# Mutating a minibinder against acyl-coenzyme A thioesterase 13

The surface this minibinder covered on acyl-coenzyme A thioesterase 13, from Rhabditida, had two textures. One was the edge of a β-strand, with backbone groups available for hydrogen bonding. Beside it lay a helical face of mostly small or hydrophobic side chains, running into a loop. The 93-residue binder met this surface with a short strand and its first and fourth helices.

Target sequence: MDGPGESPSYMLNFPPHRVGCCRYQGHVKVKMEVTEELLNPPGTLHGGCTATLVDIVTTSALVATERAHPGVSVDLIVSYLAAAHPGDTIVIDGSVLRSGRTLAYTRADIFRKKDNLLIATAQHTKAFPASKNK

Starting binder: GPGWGDHDELDVDSLADLLLLHVLLRLAAGDDPSAEAEGRRLAEDYPEVRRRAEKIIRVLEELSGERGAAMIAVVREGLAAFDEVAAEWAREQ

Predicted structure:
């Protein structure tokens, strides 16, 4: 136990902020299948569902930082680049770009797993509550 | 390629489970009336919601390293907050 001592695997799993403030703790990937209840009338993944997935996964990535707080949404911007179809497996890859005192900037990319086609890309800005004195 | 294979991904089989995860994360943070309202709606099916929350925790255990541990801790705080909301709801019935 040559480092902090109580939990060596914990220290290895929560290294000091390397490569900025978001190493390991600000990155969450979710894999799921596109099922029929997620479709728009034309039969592809509904854009609203895509936006919801971005919201959840980027919030999860933010919670997986030392602050461990989901924040509240300020902006959610989604670019829809390709359709996803029933039976596709998609990966929502969310990461924290920067987490400051009052704002955090996150991104998500959504890929079709079989060929890594970029389905959507997004940015999500979160705000943290003001001073805790109130 | 195999660089970030399946075991670095949360393998989730429904949007409903992701939505529950989201509620639990927000309940853990506190001071979120919309999450509390959703918790009250979920309280009507308390045993099923608890089962789904434990399923989420098992999915998070598949994450490697500190990401899984940090997320599990927050989800368990959220689950404790959900239990309090559900107990309050039950007393009102």
């Amino acid at each position: 136990m040559d480092g902090p001592g109580e939990s060596p695997s914990y220290m290895l799993n929560f290294p000091p902020h390397r490569v900025g403030c978001c190493r390991y703790q600000g990155h969450v990937k979710v894999k799921m299948e596109v099922t029929e209840e997620l479709l728009n009338p034309p039969g592809t993944l509904h854009g609203g569902c895509t936006a919801t997935l971005v919201d959840i996964v980027t919030t999860s990535a933010l919670v997986a930082t030392e602050r461990a707080h989901p924040g509240v949404s300020v902006d959610l911007i989604v670019s829809y680049l390709a359709a996803a179809h029933p039976g596709d497996t998609i990966v929502i890859d969310g990461s924290v770009l920067r987490s400051g005192r009052t704002l955090a900037y996150t991104r998500a990319d959504i890929f079709r797993k079989k060929d890594n086609l970029l389905i959507a890309t997004a940015q999500h800005t979160k705000a943290f509550p003001a001073s805790k004195n109130k | 390629g195999p660089g970030w294979g399946d075991h670095d991904e949360l393998d989730v089989d429904s949007l409903a489970d992701l939505l529950l995860l989201h509620v639990l994360l927000r309940l853990a943070a506190g001071d979120d009336p919309s999450a509390e309202a959703e918790g009250r709606r979920l309280a009507e099916d308390y045993p099923e919601v608890r089962r789904r929350a434990e399923k989420i925790i098992r999915v998070l255990e598949e994450l490697s390293g500190e990401r899984g541990a940090a997320m599990i801790a927050v989800v368990r705080e959220g689950l404790a907050a959900f239990d309090e909301v559900a107990a309050e709801w039950a007393r009102e019935q």

Structures and outcomes alike were computed rather than measured, with each mutation judged by how a predictive model rated the interface. Every candidate was made from the best design so far, the incumbent, and compared with it.

## W4Y/L19Y

In the starting binder, Trp4 sat in the N-terminal loop against target Lys29, while Leu19 in the first helix rested on target Ile56. Changing both to tyrosine was predicted to be damaging, and the starting design stayed. The binder shifted, and each tyrosine only grazed its predecessor's partner. Looser packing may explain the loss, though neither mutation could be blamed individually.

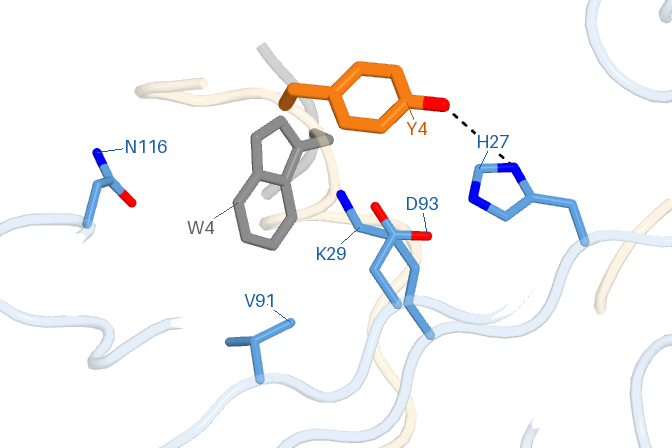
W4Y near target His27, Lys29 and Val91, with the old side chain in gray, the new one in orange and target residues in blue. Each close-up shows one of several predicted models, with close polar atoms joined by dashes; the text goes by what most predictions agree on, which may be fewer bonds.

## L25D

Binder Leu25, in the first helix, lay against Ser60 and Val63 of the target's helical face. With aspartate there, the candidate came out far behind in the prediction. The binder could no longer be placed reliably. Burying a charge against valine was the likely problem.

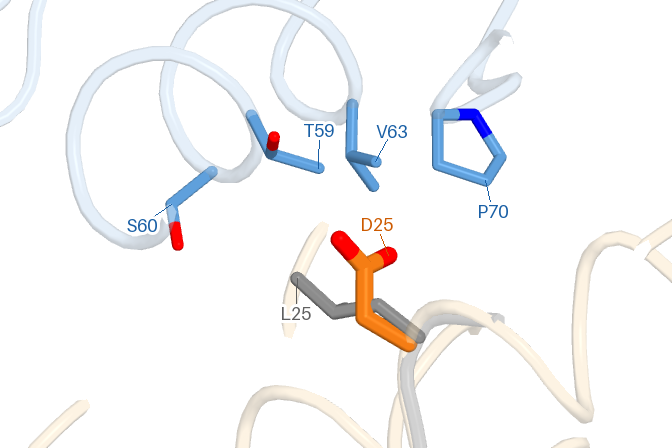
L25D beside target Thr59, Ser60, Val63 and Pro70, with the variant overlaid on the earlier pose.

## M71F

From the binder's fourth helix, Met71 reached target Ser60, Val63 and Ala64. Phenylalanine was predicted to be advantageous, and M71F was carried forward.

The ring covered the same residues in an adjusted pose. Elsewhere, binder Asp31 gained a hydrogen bond to target His69, binder Asp6 lost its salt bridge to target Lys113, and binder Glu9 came off target Lys31. A broad, rigid ring may have suited this patch of small side chains better than flexible methionine.

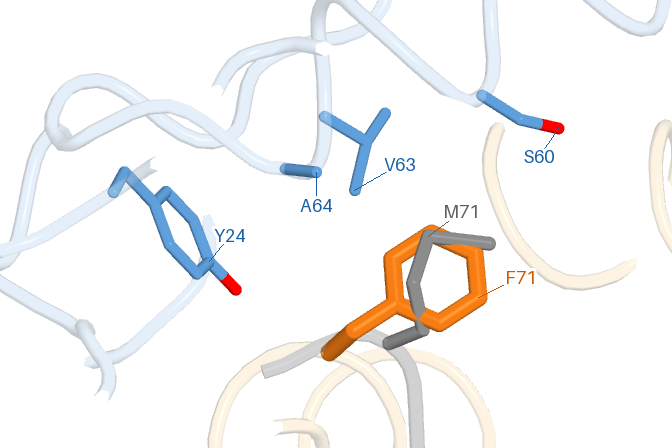
M71F with target Tyr24, Ser60, Val63 and Ala64.

## W4G

In the new incumbent, binder Trp4 only brushed target His27. Replacing it with glycine put the candidate behind in the prediction. Gly4 made no lasting contact, the pose moved, and the bond from binder Asp31 to target His69 disappeared. Tryptophan's faint contact hardly accounted for this, although a more flexible loop may have contributed.

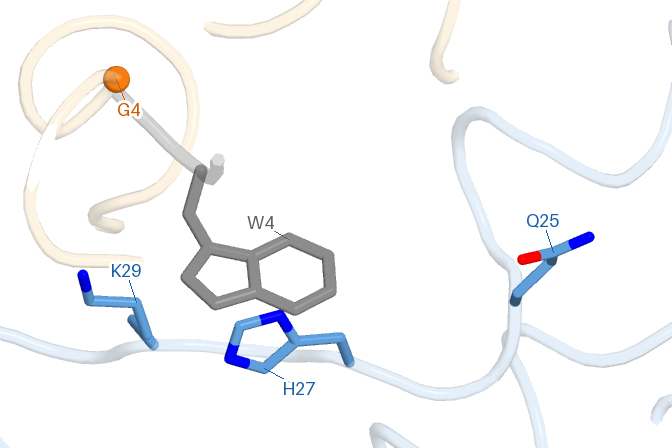
W4G near target Gln25, His27 and Lys29.

## L25V/F71N

Binder Leu25 and Phe71 shared target Ser60 and Val63, with the ring also covering target Ala64. Substituting valine and asparagine, respectively, was predicted to be severely damaging. In the altered pose, Val25 kept only target Val63, and Asn71 only target Ala64. Both replacements were smaller and one was polar, so together they probably left the helical face poorly covered.

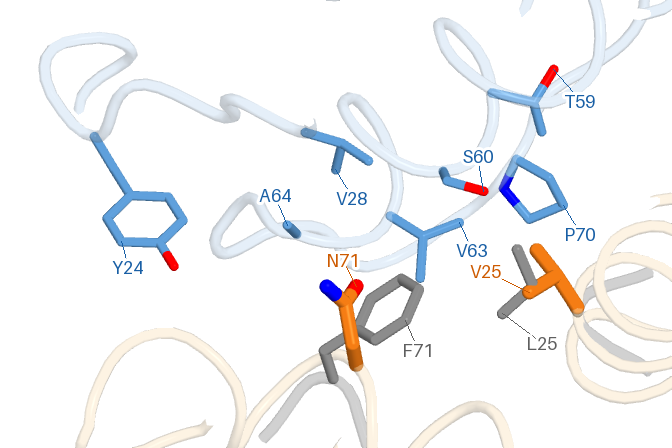
L25V/F71N among target residues including Ser60, Val63 and Ala64.

## A29L/A70L

Two binder alanines became leucines: Ala29, which met target His69 and Pro70 from the first helix, and Ala70 in the fourth helix, which had no regular partner. The pair came out behind in the prediction.

Leu29 retained the same neighbours, and Leu70 reached target Glu66 and Ala68. However, the binder moved, separating its Arg26 from target Pro70 and its Asp31 from target His69. Extra bulk at either site may have disturbed the fit against this loop.

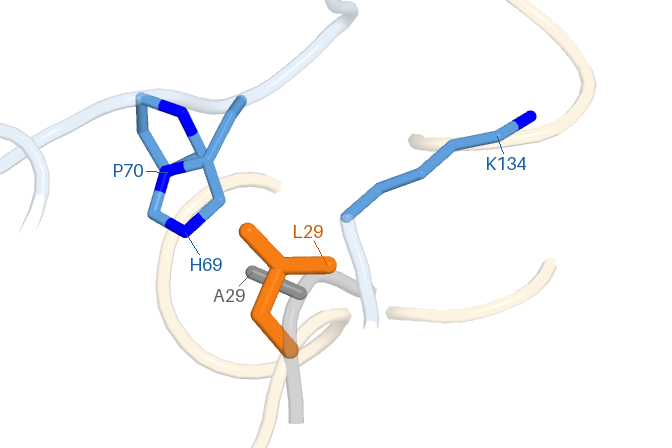
A29L beside target His69, Pro70 and Lys134.

## G3P/L19Q

Gly3 in the binder's N-terminal loop, which had no stable target contact, became proline, while binder Leu19, lying on target Ile56, became glutamine. This candidate came out ahead in the prediction, and both mutations entered the incumbent.

The pose changed, but the contacts did not explain the gain: Pro3 found no partner, and Gln19 merely skimmed target Thr52 and Ile56. Proline may have restrained the loop, or glutamine may have suited a partly exposed site.

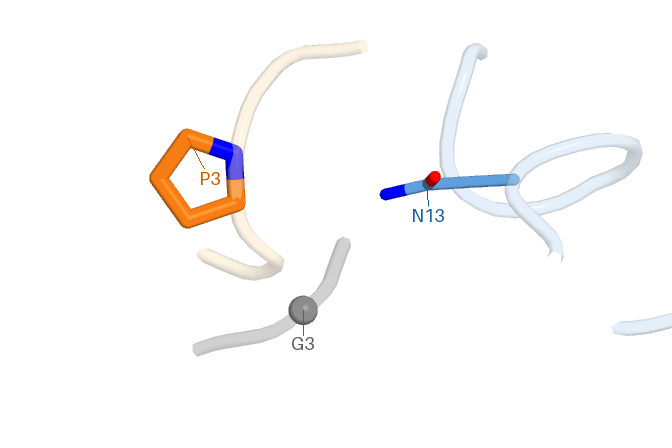
G3P near target Asn13, with the earlier binder overlaid on the new pose.

## D6I

Binder Asp6, another loop residue, was by now just within reach of target Met1. Isoleucine was predicted to be tolerated, without an advantage, so aspartate stayed. In a shifted pose, the backbone of Ile6 hydrogen-bonded to that of target His27, showing that a new bond need not improve a design.

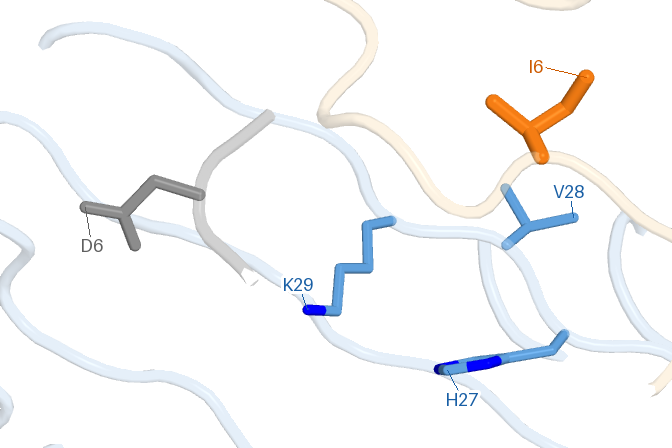
D6I with target His27, Val28 and Lys29, the earlier binder overlaid on the new pose.

## L63Y

Leu63, in the binder's third helix, had no persistent contact with the target. Tyrosine left the prediction about level and was not kept. It lightly touched target Lys29, while the binder moved and its Asp11 lost a salt bridge to target Lys31. The position seemed peripheral.

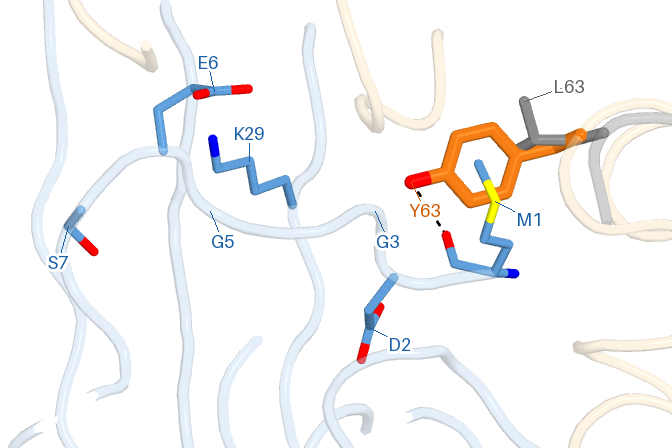
L63Y near target Lys29 and the target's N-terminal residues.

## E9P/D31N

Glu9 in the binder's strand leaned on target Lys29 and Val91 and formed a salt bridge with target Lys113, while Asp31 in a binder loop hydrogen-bonded to target His69. Proline at 9 with asparagine at 31 was predicted to be damaging.

Pro9 lay along target Lys29, Val30 and Lys31, and binder Asn31 had no stable partner. The shifted binder also lost the salt bridge from its Asp11 to target Lys31. Lost polar contacts or proline's poor fit to strand geometry could each have mattered.

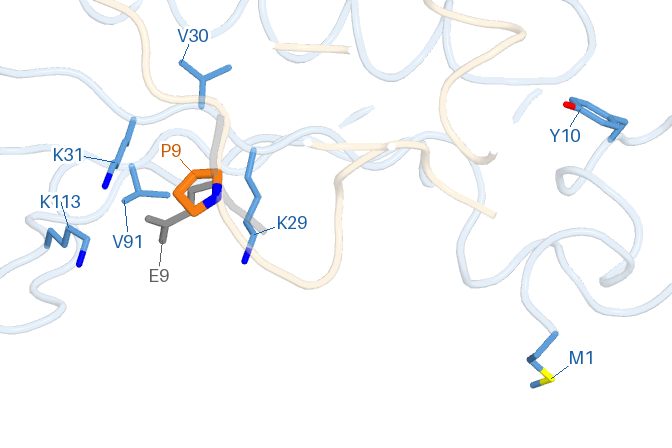
E9P with target Lys29, Val30, Lys31, Val91 and Lys113.

## D8V

Asp8, at the start of the binder's strand, made only glancing contact with target Met1 and Lys29. Valine came out ahead in the prediction and joined the incumbent.

The backbone of Val8 hydrogen-bonded to that of target His27 and Lys29, extending the strand pairing. As the pose adjusted, binder His7 settled on those same residues and binder Arg67 gained a backbone hydrogen bond to target Gln25. Binder Glu9 gave up its packing and salt bridge. Valine's β-branched side chain favors an extended backbone much more than aspartate does, which plausibly helped the strands pair.

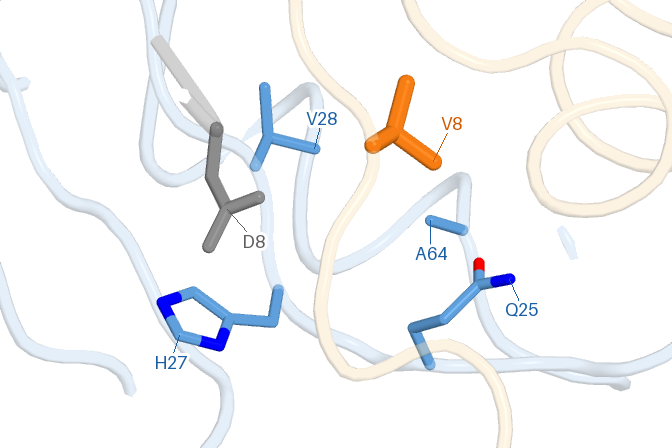
D8V near target Gln25, His27 and Val28, with the earlier binder overlaid on the new pose.

## W4V/H7Y

Binder Trp4 now had no consistent partner, whereas binder His7 rested on target His27 and Lys29. Changing these loop residues to valine and tyrosine was predicted to be neutral, and the incumbent stood. Val4 remained free, Tyr7 took over histidine's contacts, and binder Asp6 met target Gln25. Tryptophan was apparently dispensable in this pose.

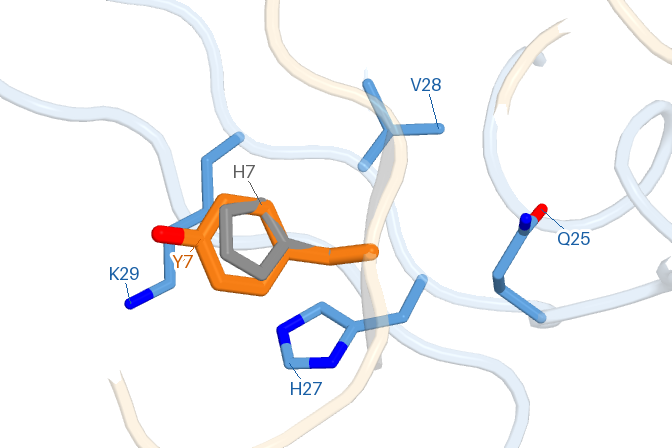
H7Y beside target Gln25, His27, Val28 and Lys29.

## L18F/F71Y

Leu18 in the binder's first helix bridged target Val30 and Ile56, and binder Phe71 covered target Ser60, Val63 and Ala64. Enlarging them to phenylalanine and tyrosine left the candidate far behind in the prediction.

Both kept their contacts, with Phe18 adding target Leu53 and Val57, and Tyr71 a hydrogen bond to target Ser60. The pose moved, and although binder Leu10 gained target Val30, binder Val12, Arg26 and Ala29 came away from target Met32, Pro70 and His69, respectively. Crowding at the centre may have lifted the edges, but either mutation could have been responsible.

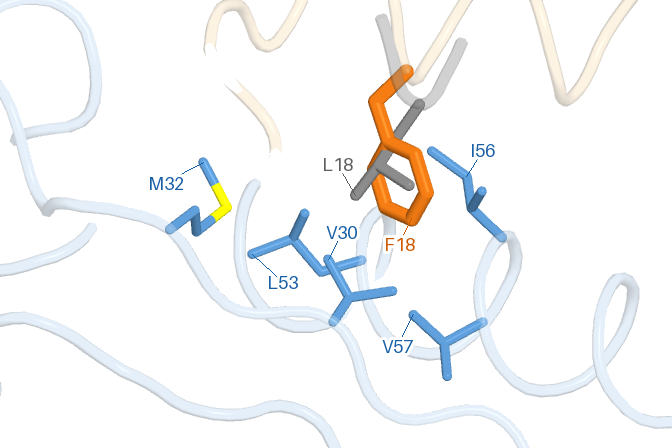
L18F among target Val30, Met32, Leu53, Ile56 and Val57.

## E66W

Glu66 in the binder's fourth helix had no regular partner in the incumbent. Tryptophan made essentially no difference to the prediction and was not adopted. It lay against target Arg23, a contact perhaps too exposed to add much.

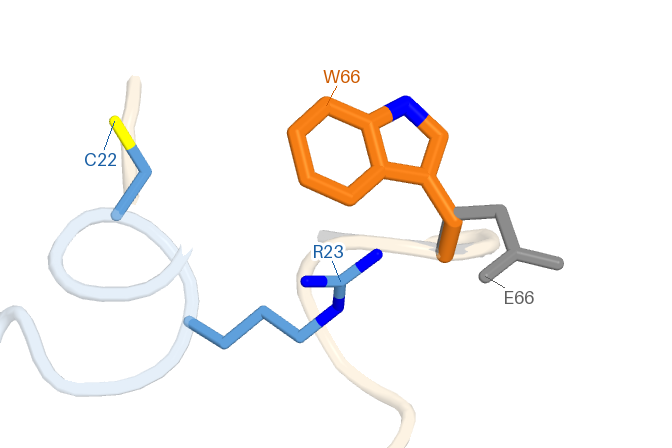
E66W beside target Cys22 and Arg23.

## H7D

This candidate put aspartate in place of binder His7, which lay over target His27 and Lys29. The swap was predicted to be tolerated, leaving the incumbent in place.

Asp7 only grazed target His27. The binder shifted, losing the contacts of its Arg67 with target Gln25 and its Ala70 with target Tyr24. A new backbone hydrogen bond between binder Asp6 and target His27 may have compensated.

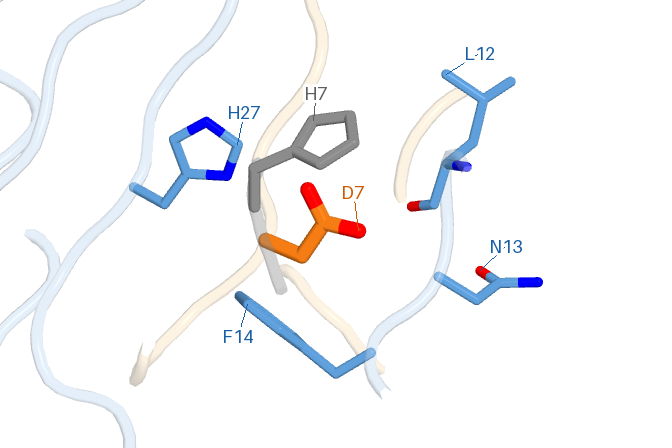
H7D near target Asn13, Phe14 and His27, with the earlier binder overlaid on the new pose.

## A73V

Binder Ala73 sat in the fourth helix without engaging the target. With valine there, the candidate drew level in the prediction, and alanine remained. Val73 found no lasting contact either, consistent with a site outside the interface.

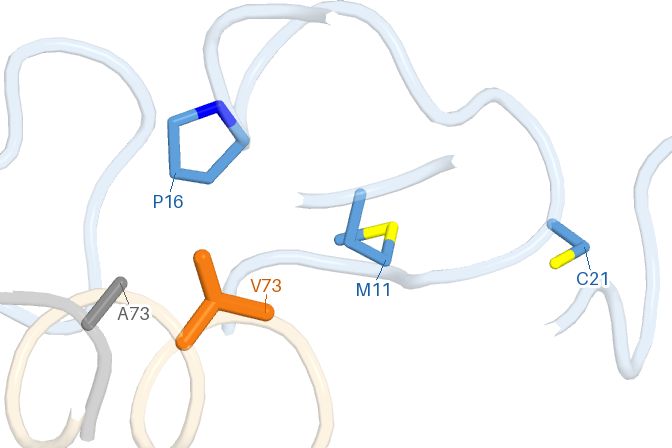
A73V with target Met11, Pro16 and Cys21.

## V8F

Binder Val8 paired through its backbone with target His27 and Lys29. Phenylalanine in its place was predicted to be damaging.

The pairing survived, Phe8 reached target Val28, and binder His22 gained a hydrogen bond to target Thr59. Yet the pose shifted, parting binder Val12 from target Met32 and binder Arg67 from target Gln25. Making room for the ring probably cost more than its contact returned.

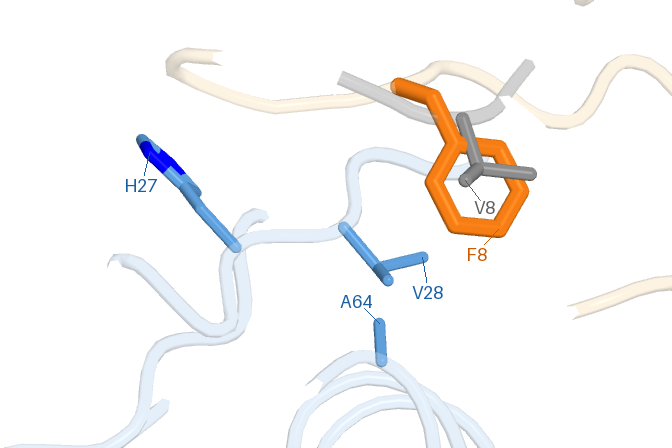
V8F with target His27, Val28 and Ala64, the earlier binder overlaid on the new pose.

## L21H

Leu21 in the binder's first helix just reached target Ser60. Histidine came out neither ahead nor behind in the prediction and was not retained. It hydrogen-bonded to that serine, while binder Ala29 lost its packing against target His69. The new bond may merely have repaid the cost of taking polar groups out of water.

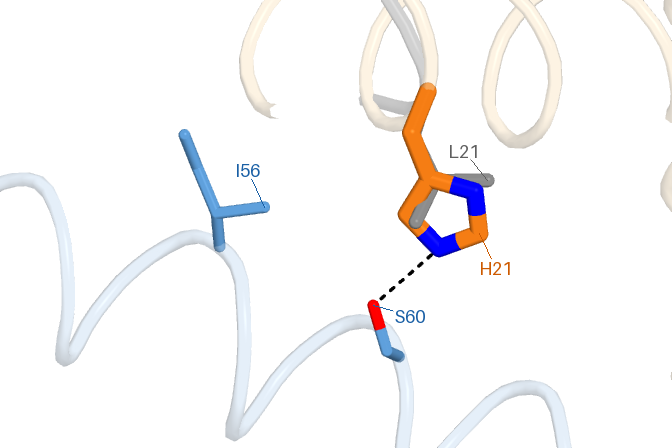
L21H beside target Ile56 and Ser60.

## D11S/A70R

Asp11 in the binder's strand lay against target Lys31 in a salt bridge, and binder Ala70 touched target Cys22 and Tyr24. Serine and arginine, respectively, were predicted to be tolerated but did not displace the incumbent.

Ser11 stayed against the lysine without the charge pairing. Arg70 lay on target Tyr24 and Glu66, hydrogen-bonding to the latter's backbone, while binder Arg67 lost its bond to target Gln25. Gains and losses may have cancelled.

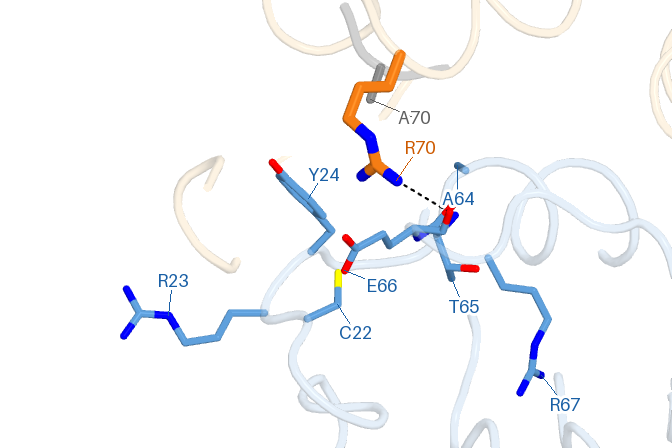
A70R among target Cys22, Tyr24 and Glu66.

## The resulting design

The overall best design carried G3P/D8V/L19Q/M71F and came out far ahead of the start in the prediction, with a confidently modelled interface.

Final binder: GPPWGDHVELDVDSLADLQLLHVLLRLAAGDDPSAEAEGRRLAEDYPEVRRRAEKIIRVLEELSGERGAAFIAVVREGLAAFDEVAAEWAREQ

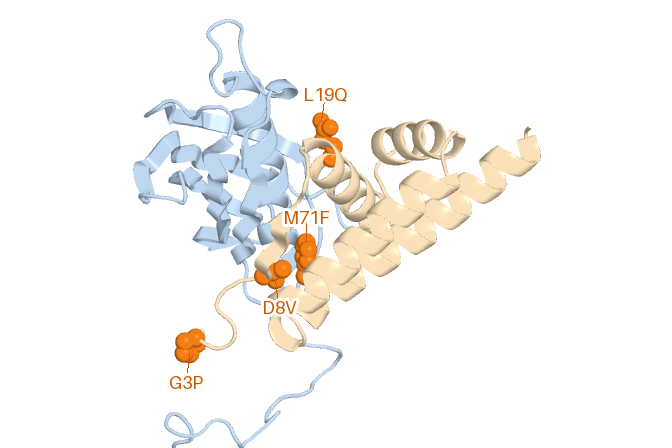
The final complex, with the target in pale blue, the binder in pale orange and side chains that differ from the start as orange spheres.

## What this target wants from a binder

Along target His27 to Lys31, the predictions favored a partner strand, paired through the backbones of binder Val8, Leu10 and Val12. Position 8 did best with compact, β-branched valine, ahead of both aspartate and phenylalanine.

On the helical face they favored well-sized hydrophobic side chains: binder Leu18 against target Val30 and Ile56, and binder Leu25 and Phe71 over target Ser60 and Val63, flanked by binder His22 and Val74. At the target's His69 and Pro70 loop, the favored designs kept a small binder Ala29 and a hydrogen-bonding Asp31.

The predictions argued most strongly against aspartate at binder position 25, and against paired mutations that shrank or enlarged the central hydrophobic residues. Binder positions 6, 7, 21, 63, 66 and 73 were forgiving of the substitutions tried. Extra contacts alone were a poor guide, since bulkier side chains often gained neighbours while the rest of the interface lost them.